# Design review: a minibinder against a bacterial DUF488 domain-containing protein

Target, a bacterial DUF488 domain-containing protein: MPITLKRIYDEADSSDGHRILVDRLWPRGVSKEKAKVDEWMKEVAPSNELRKLFHGGGLSWAEFEKQYQEELETHIEELRALAEIAKTLKVTLLYSSKNNEQNNATVLKEFLEGMKAT

Starting minibinder: GLSPEEKLQALFMAMRARRYLLRAARRGEPATPEGFAESLQRDAAADNDEDDPEVDARARRMTGMYAYYYRLLRLLLQ

All structures and binding changes here are computed predictions, unconfirmed by measurement.

Step 1. With p.Arg18Glu+p.Asp47Tyr+p.Glu50Ala, the binder is predicted to rank below the template (the best design so far, here the start). Binder Arg18 and Asp47 originally form salt bridges with target Glu78 and Lys42, respectively, while Glu50 has no steady partner. The variant cannot be placed reliably, but losing both charge pairs is a plausible cost.

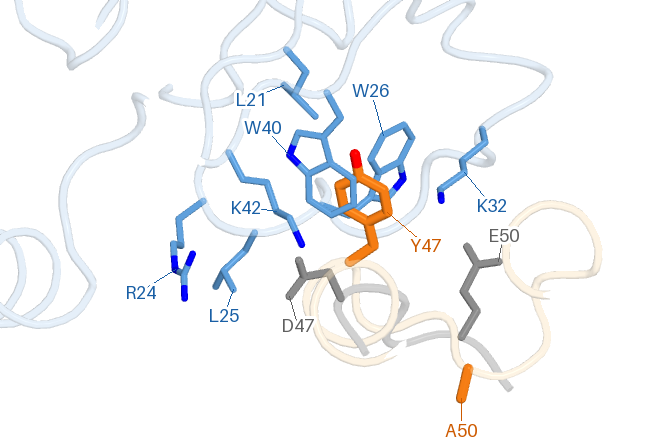
p.Asp47Tyr+p.Glu50Ala overlaid on the template pose near target Trp40 and Lys42, with old side chains gray, new ones orange and target residues blue. Throughout, dashed lines are the polar contacts of just the one model drawn; the text counts only contacts that most of the models share.

Step 2. In the model, p.Leu8Val+p.Arg18Leu underperforms the template by far and yields no dependable pose. On binder helix 1, Leu8 rests against target His18, Ile20 and Leu89. Valine may be too short for that patch, and leucine at 18 cannot keep the bridge to target Glu78.

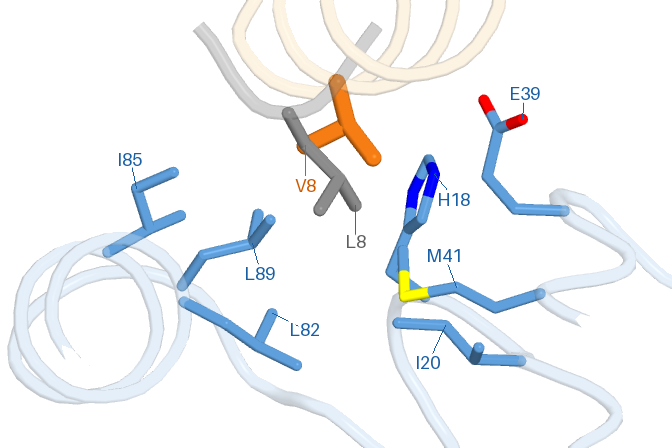
p.Leu8Val overlaid on the template pose near target His18, Ile20 and Leu89.

Step 3. For p.Lys7Val+p.Phe12Lys+p.Asp47Glu, predicted affinity is sharply down. In the template, binder Lys7 lies against target Ile85, and binder Phe12 against target Glu39 and Met41. Position 47 keeps its charge, so disrupted helix 1 packing is the likelier cause, though no trustworthy pose confirms it.

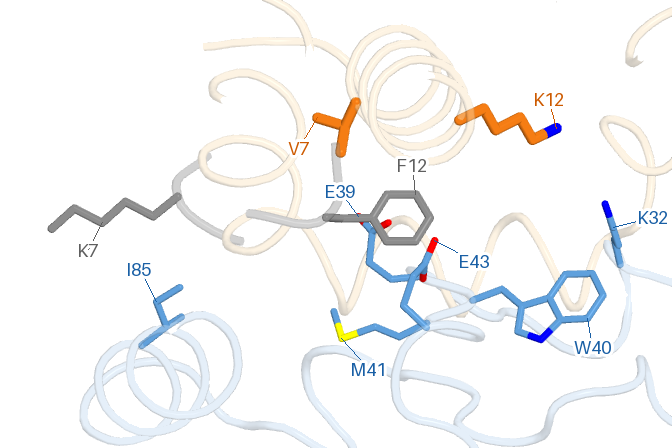
p.Lys7Val+p.Phe12Lys overlaid on the template pose near target Glu39, Met41 and Ile85.

Step 4. With p.Glu50Asp+p.Leu76Ala installed, the design is expected to be a superior binder and becomes the template. Neither position had a steady contact; now binder Asp50 grazes target Arg24 and Lys42, and binder Ala76 grazes target Ala81 and Ile85. On binder helix 4, Tyr69 gains a hydrogen bond to target Glu78 and Leu73 meets target Glu77. Binder Leu11 adds target Ile85, while binder Leu8 loses target Ile20. The shorter side chains may let the helices settle differently, but neither swap is tested alone.

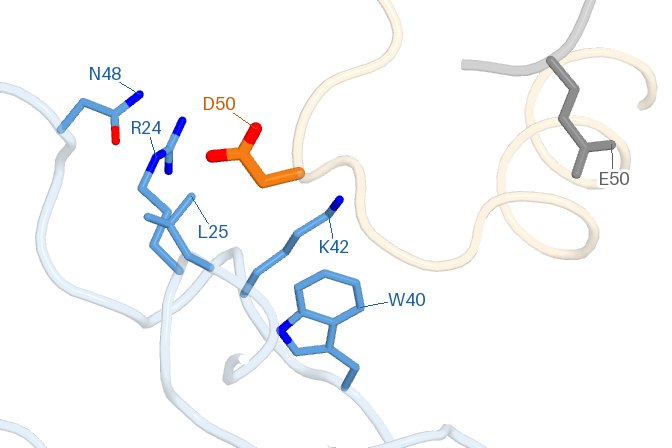
p.Glu50Asp near target Arg24 and Lys42, with the old binder overlaid on the new pose.

Step 5. The combination p.Leu11Glu+p.Arg16Gly+p.Asp43Gln is predicted to be very unfavorable for binding, leaving the pose uncertain. Binder Leu11 nestles among target Glu78, Ala81, Leu82 and Ile85, whereas binder Arg16 and Asp43 touch only lightly. Glutamate probably suits this largely nonpolar site poorly, and glycine may loosen helix 1.

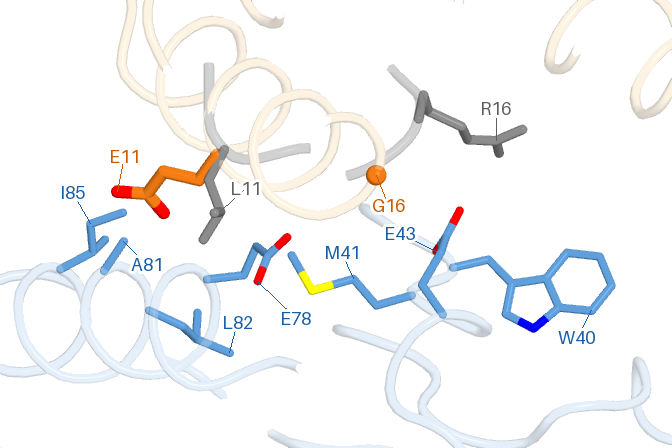
p.Leu11Glu+p.Arg16Gly overlaid on the template pose near target Glu43, Glu78 and Leu82.

Step 6. With p.Asp51Met+p.Leu73Lys, the binder is predicted to rank below the template. Binder Asp51 brushes target Lys42, and binder Leu73 packs against target Glu77 and Glu78. Neither replacement holds a steady contact, so even a lysine near two acids need not find a salt bridge.

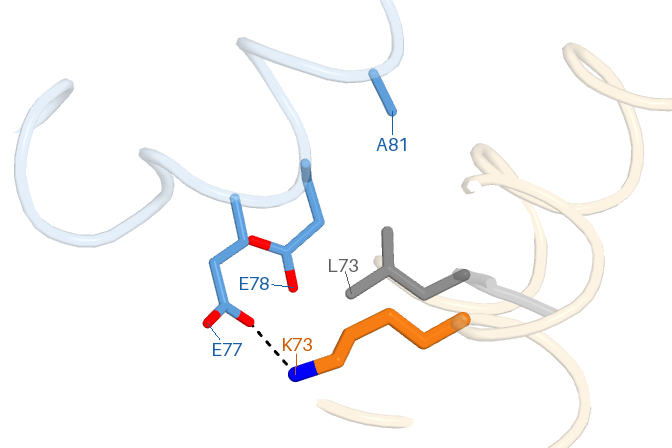
p.Leu73Lys near target Glu77, Glu78 and Ala81.

Step 7. As modelled, p.Leu11Tyr+p.Asp50Ser+p.Ala76Asp greatly underperforms the template, with no reliable placement. Tyrosine may crowd the site that binder Leu11 fills, and aspartate at 76 would bring charge beside nonpolar target Ala81 and Ile85. Serine also removes an acid near target Arg24 and Lys42.

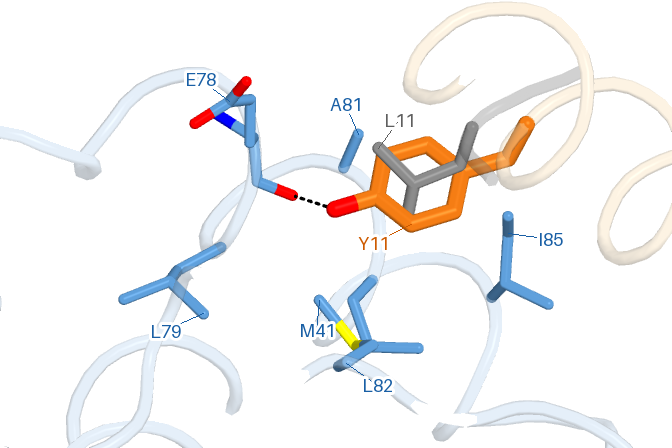
p.Leu11Tyr near target Ala81, Leu82 and Ile85.

Step 8. For p.Pro4His+p.Leu11Tyr+p.Arg18Gln, computed affinity falls steeply and the pose is unresolved. Binder Pro4 normally leans on target Leu89, while binder Arg18 bonds to target His75 and Glu78. Glutamine cannot form the salt bridge, and bulk at position 11 is again a suspect.

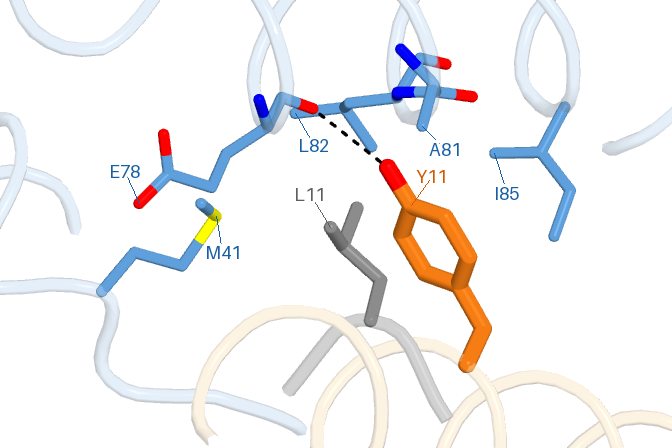
p.Leu11Tyr near target Met41, Glu78 and Leu82.

Step 9. With p.Met15Lys+p.Arg19Leu+p.Tyr69His installed, the design is expected to be a far inferior binder. Binder Met15 covers target Met41, Glu43 and Glu78, and binder Arg19 pairs with target Glu43. No convincing complex emerges, but burying a lysine, removing that pair and disturbing binder Tyr69's hydrogen bond could all contribute.

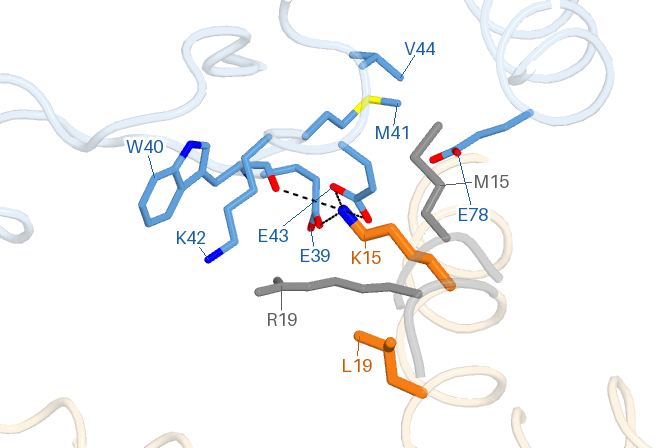
p.Met15Lys+p.Arg19Leu near target Met41, Lys42 and Glu43.

Step 10. The set p.Pro4Ile+p.Met15Tyr+p.Tyr69Arg is modelled as strongly unfavorable for binding and gives no settled pose. A rigid ring may not fit where flexible binder Met15 meets target Met41. The other swaps put contacts with target Leu89 and Glu78 at risk.

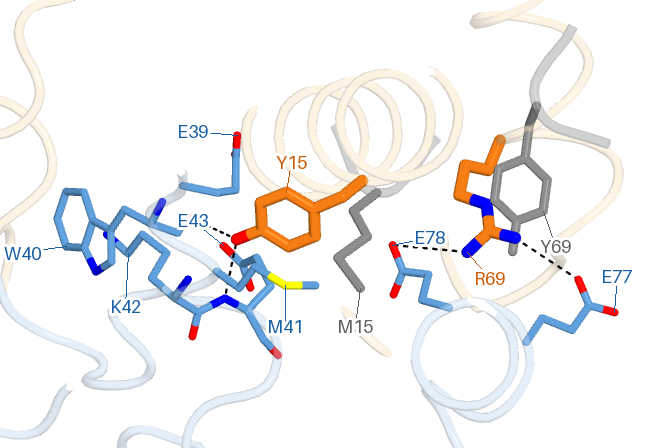
p.Met15Tyr+p.Tyr69Arg near target Met41, Glu43 and Glu78.

Step 11. With p.Lys7Ala+p.Tyr69Phe, the binder's predicted rank is below the template. Binder Ala7 still contacts target Ile85, but binder Phe69 lacks the hydroxyl that bonded to target Glu78. The pose shifts: binder Leu73 leaves target Glu77 and Glu78, and binder Arg18 loses target His75. These losses apparently outweigh a bridge gained between binder Asp47 and target Lys42.

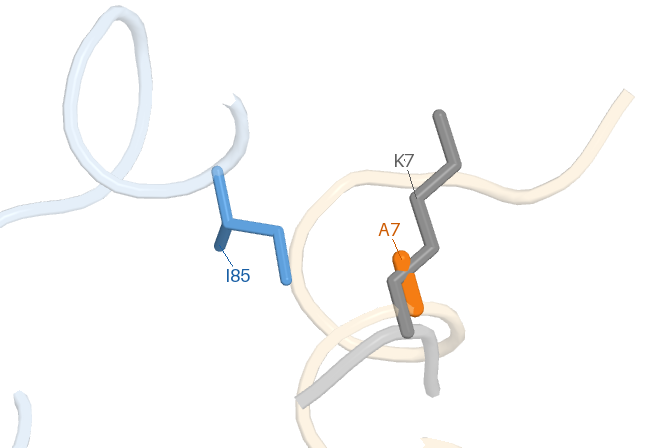
p.Lys7Ala beside target Ile85.

Step 12. In the prediction, p.Leu8Pro+p.Leu11Glu+p.Phe12Ile falls far short of the template and cannot be positioned with confidence. The original residues form one face of binder helix 1, reaching target His18, Glu39, Leu82 and Ile85. Proline probably distorts that helix, while glutamate puts charge on its nonpolar face.

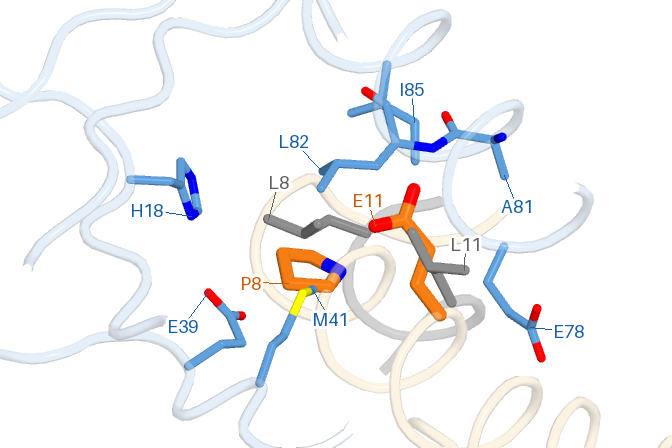
p.Leu8Pro+p.Leu11Glu overlaid on the template pose near target His18, Leu82 and Ile85.

Step 13. For p.Ala44Ile+p.Ala46Ser+p.Asp50Gln, predicted affinity is down. Binder Ser46 keeps a faint contact with target Lys32, which binder Ile44 loses, and binder Gln50 no longer reaches target Arg24 or Lys42. Farther away, binder Tyr69 and Leu73 lose target Glu78 and Glu77, respectively, suggesting that this loop influences how helix 4 sits.

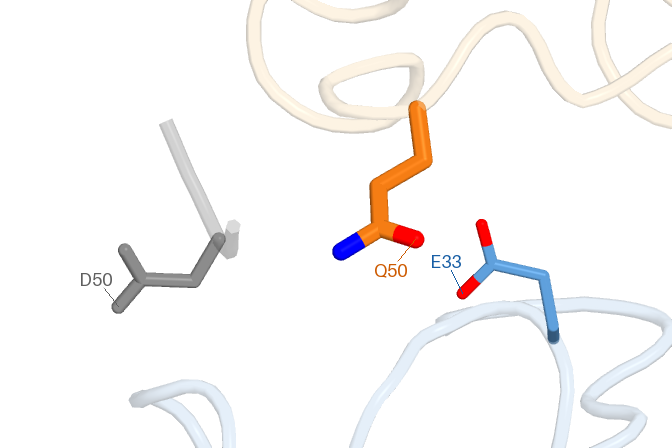
p.Asp50Gln with target Glu33, the old binder overlaid on the new pose.

Step 14. With p.Leu11Gln+p.Phe12Lys+p.Asp50Ala installed, the design is expected to bind much more weakly, and its pose is undetermined. Polar side chains replace binder Leu11 and Phe12, probably undoing their packing around target Leu82 and Glu39. The acid near target Arg24 and Lys42 also goes.

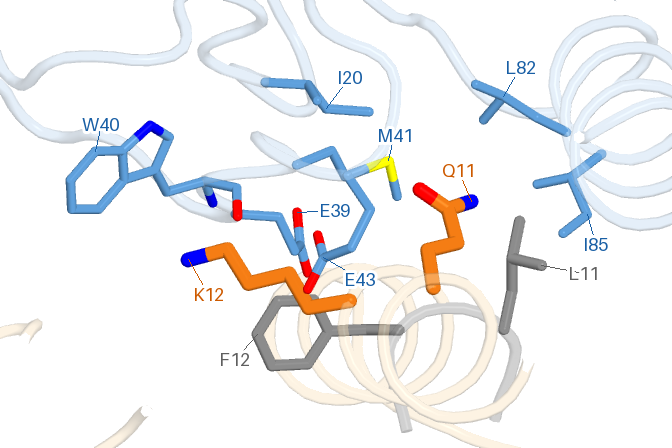
p.Leu11Gln+p.Phe12Lys overlaid on the template pose near target Glu39, Leu82 and Ile85.

Step 15. The pair p.Leu11Asn+p.Ala76Val is computed to be highly unfavorable for binding, with no credible pose. Both binder positions face target Ala81 and Ile85. Short, polar asparagine is probably a poor substitute for leucine, although added bulk at 76 may share the blame.

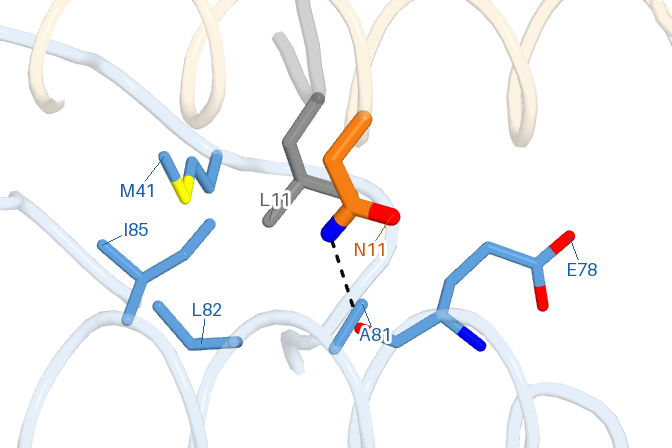
p.Leu11Asn near target Ala81, Leu82 and Ile85.

Step 16. With p.Met15Lys+p.Asp49Tyr+p.Leu77Gln, the binder is predicted to rank far below the template. Binder Leu77 sits against target Arg80 and Ala81, while binder Asp49 has no stable partner. The variant's placement is unclear, but making packing positions 15 and 77 polar plausibly weakens the grip of both helices.

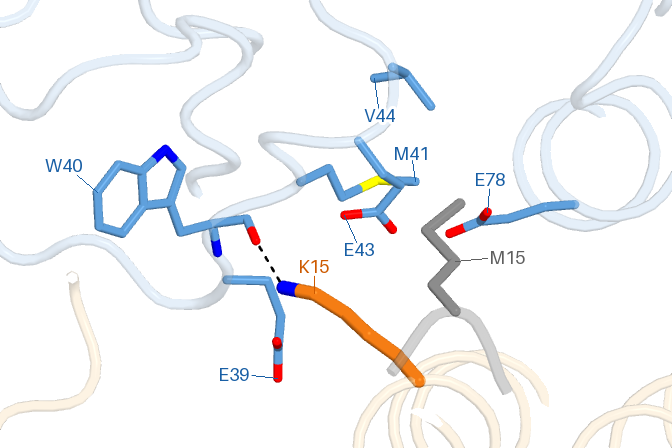
p.Met15Lys near target Met41, Glu43 and Glu78.

Step 17. In the model, p.Met15Val+p.Arg16Tyr+p.Asp47Gln outperforms the template and replaces it. Where binder Arg16 only skimmed target Trp40 and Glu43, tyrosine packs against target Glu39 and hydrogen-bonds to both it and the target Trp40 backbone. Binder position 47, unengaged in the outgoing template, now meets target Trp40 and makes a backbone hydrogen bond to target Lys42. Binder Val15 touches less than methionine did, and in the shifted pose binder Arg18 and Tyr69 lose their hydrogen bonds and Arg19 its packing on target Glu43. The gains along the target strand seem to outweigh these costs.

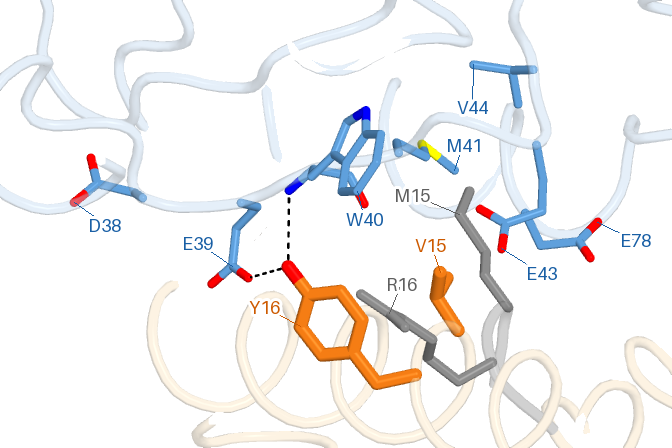
p.Met15Val+p.Arg16Tyr near target Glu39, Trp40 and Met41.

Step 18. For p.Ala44Pro+p.Asp51Tyr+p.Asp56Glu, predicted affinity drops sharply and no reliable pose remains. In the template, binder Ala44 lies against target Trp26 and Trp40, and binder Asp51 against target Arg24. Asp56, on binder helix 3, has no steady target contact. These contacts do not establish the cause.

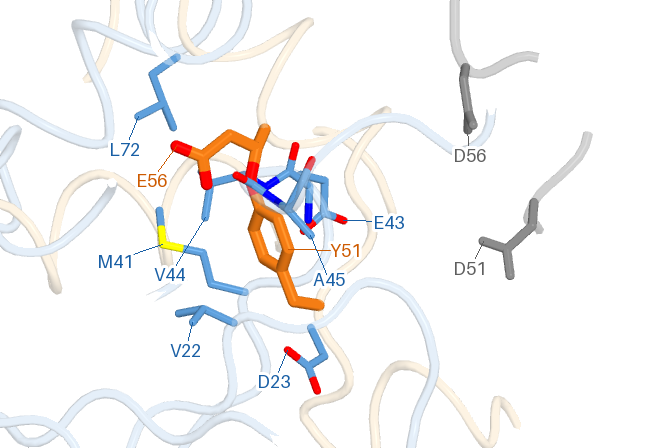
p.Asp51Tyr+p.Asp56Glu overlaid on the template pose, with target Asp23, Glu43 and Val44.

Step 19. With p.Ala44Pro+p.Asp51Tyr+p.Tyr70Arg installed, the design is expected to be a far superior binder and becomes the template. Binder Tyr70 only grazed target Ala81, whereas arginine forms a salt bridge with target Glu77. Binder Pro44 keeps both target tryptophans, and binder Tyr51 disengages. As the pose shifts, binder Asp49 pairs with target Lys42 and binder Asp50 hydrogen-bonds to target Asn48. Step 18 shares both loop swaps, so the difference lies in adding binder Arg70, retaining Asp56, or both.

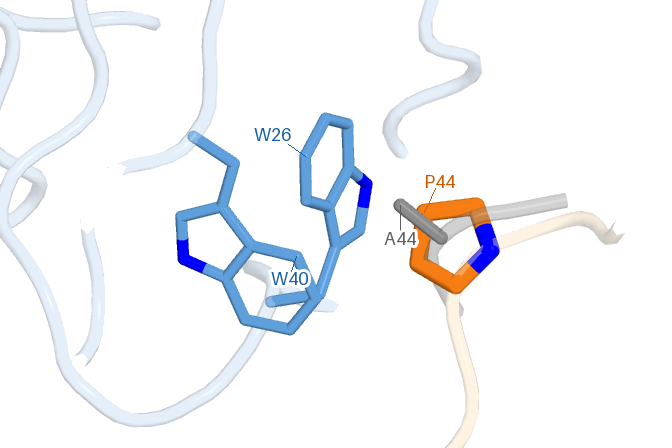
p.Ala44Pro beside target Trp26 and Trp40.

The best design overall carries the swaps of steps 4, 17 and 19. It has a confidently modelled interface and is predicted to bind far better than the start.

Final minibinder: GLSPEEKLQALFMAVYARRYLLRAARRGEPATPEGFAESLQRDPAAQNDDYDPEVDARARRMTGMYAYYRRLLRLALQ

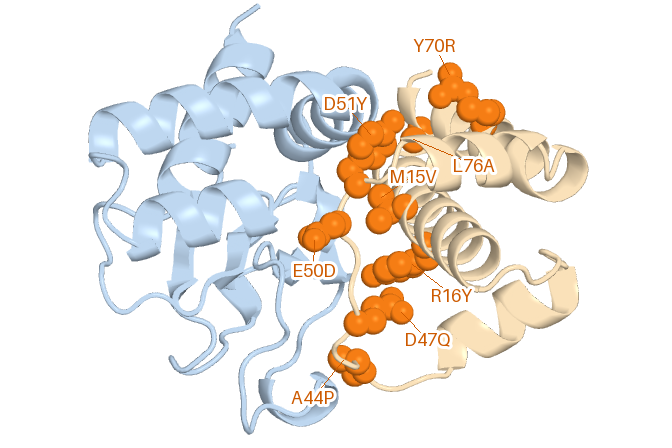
The final complex, with the target pale blue, the binder pale orange and side chains that differ from the start as orange spheres.

The predictions favor a nonpolar face on binder helix 1: Pro4 and Leu8 against target Leu89, Leu11 among target Ala81, Leu82 and Ile85, and Phe12 over target Ile20, Glu39 and Met41. Beside it, they favor hydrogen-bond donors for the target Trp40 backbone, supplied by binder Tyr16 and Arg19, which also engage target Glu39 and Glu43, respectively. On binder helix 4, Tyr69 and Arg70 answer the target acids Glu78 and Glu77, supported by leucines at 73 and 77. In the binder loop, a compact residue at 44 suits target Trp26 and Trp40, Asp49 pairs with target Arg24 and Lys42, and Asp50 reaches target Asn48.

The predictions disfavor designs with polar or bulky residues at binder position 11, valine or proline at 8, lysine at 12, 15 or 73, or tyrosine at 15. Every swap comes with others, so these preferences are inferences, and keeping leucine at 11 has the broadest support.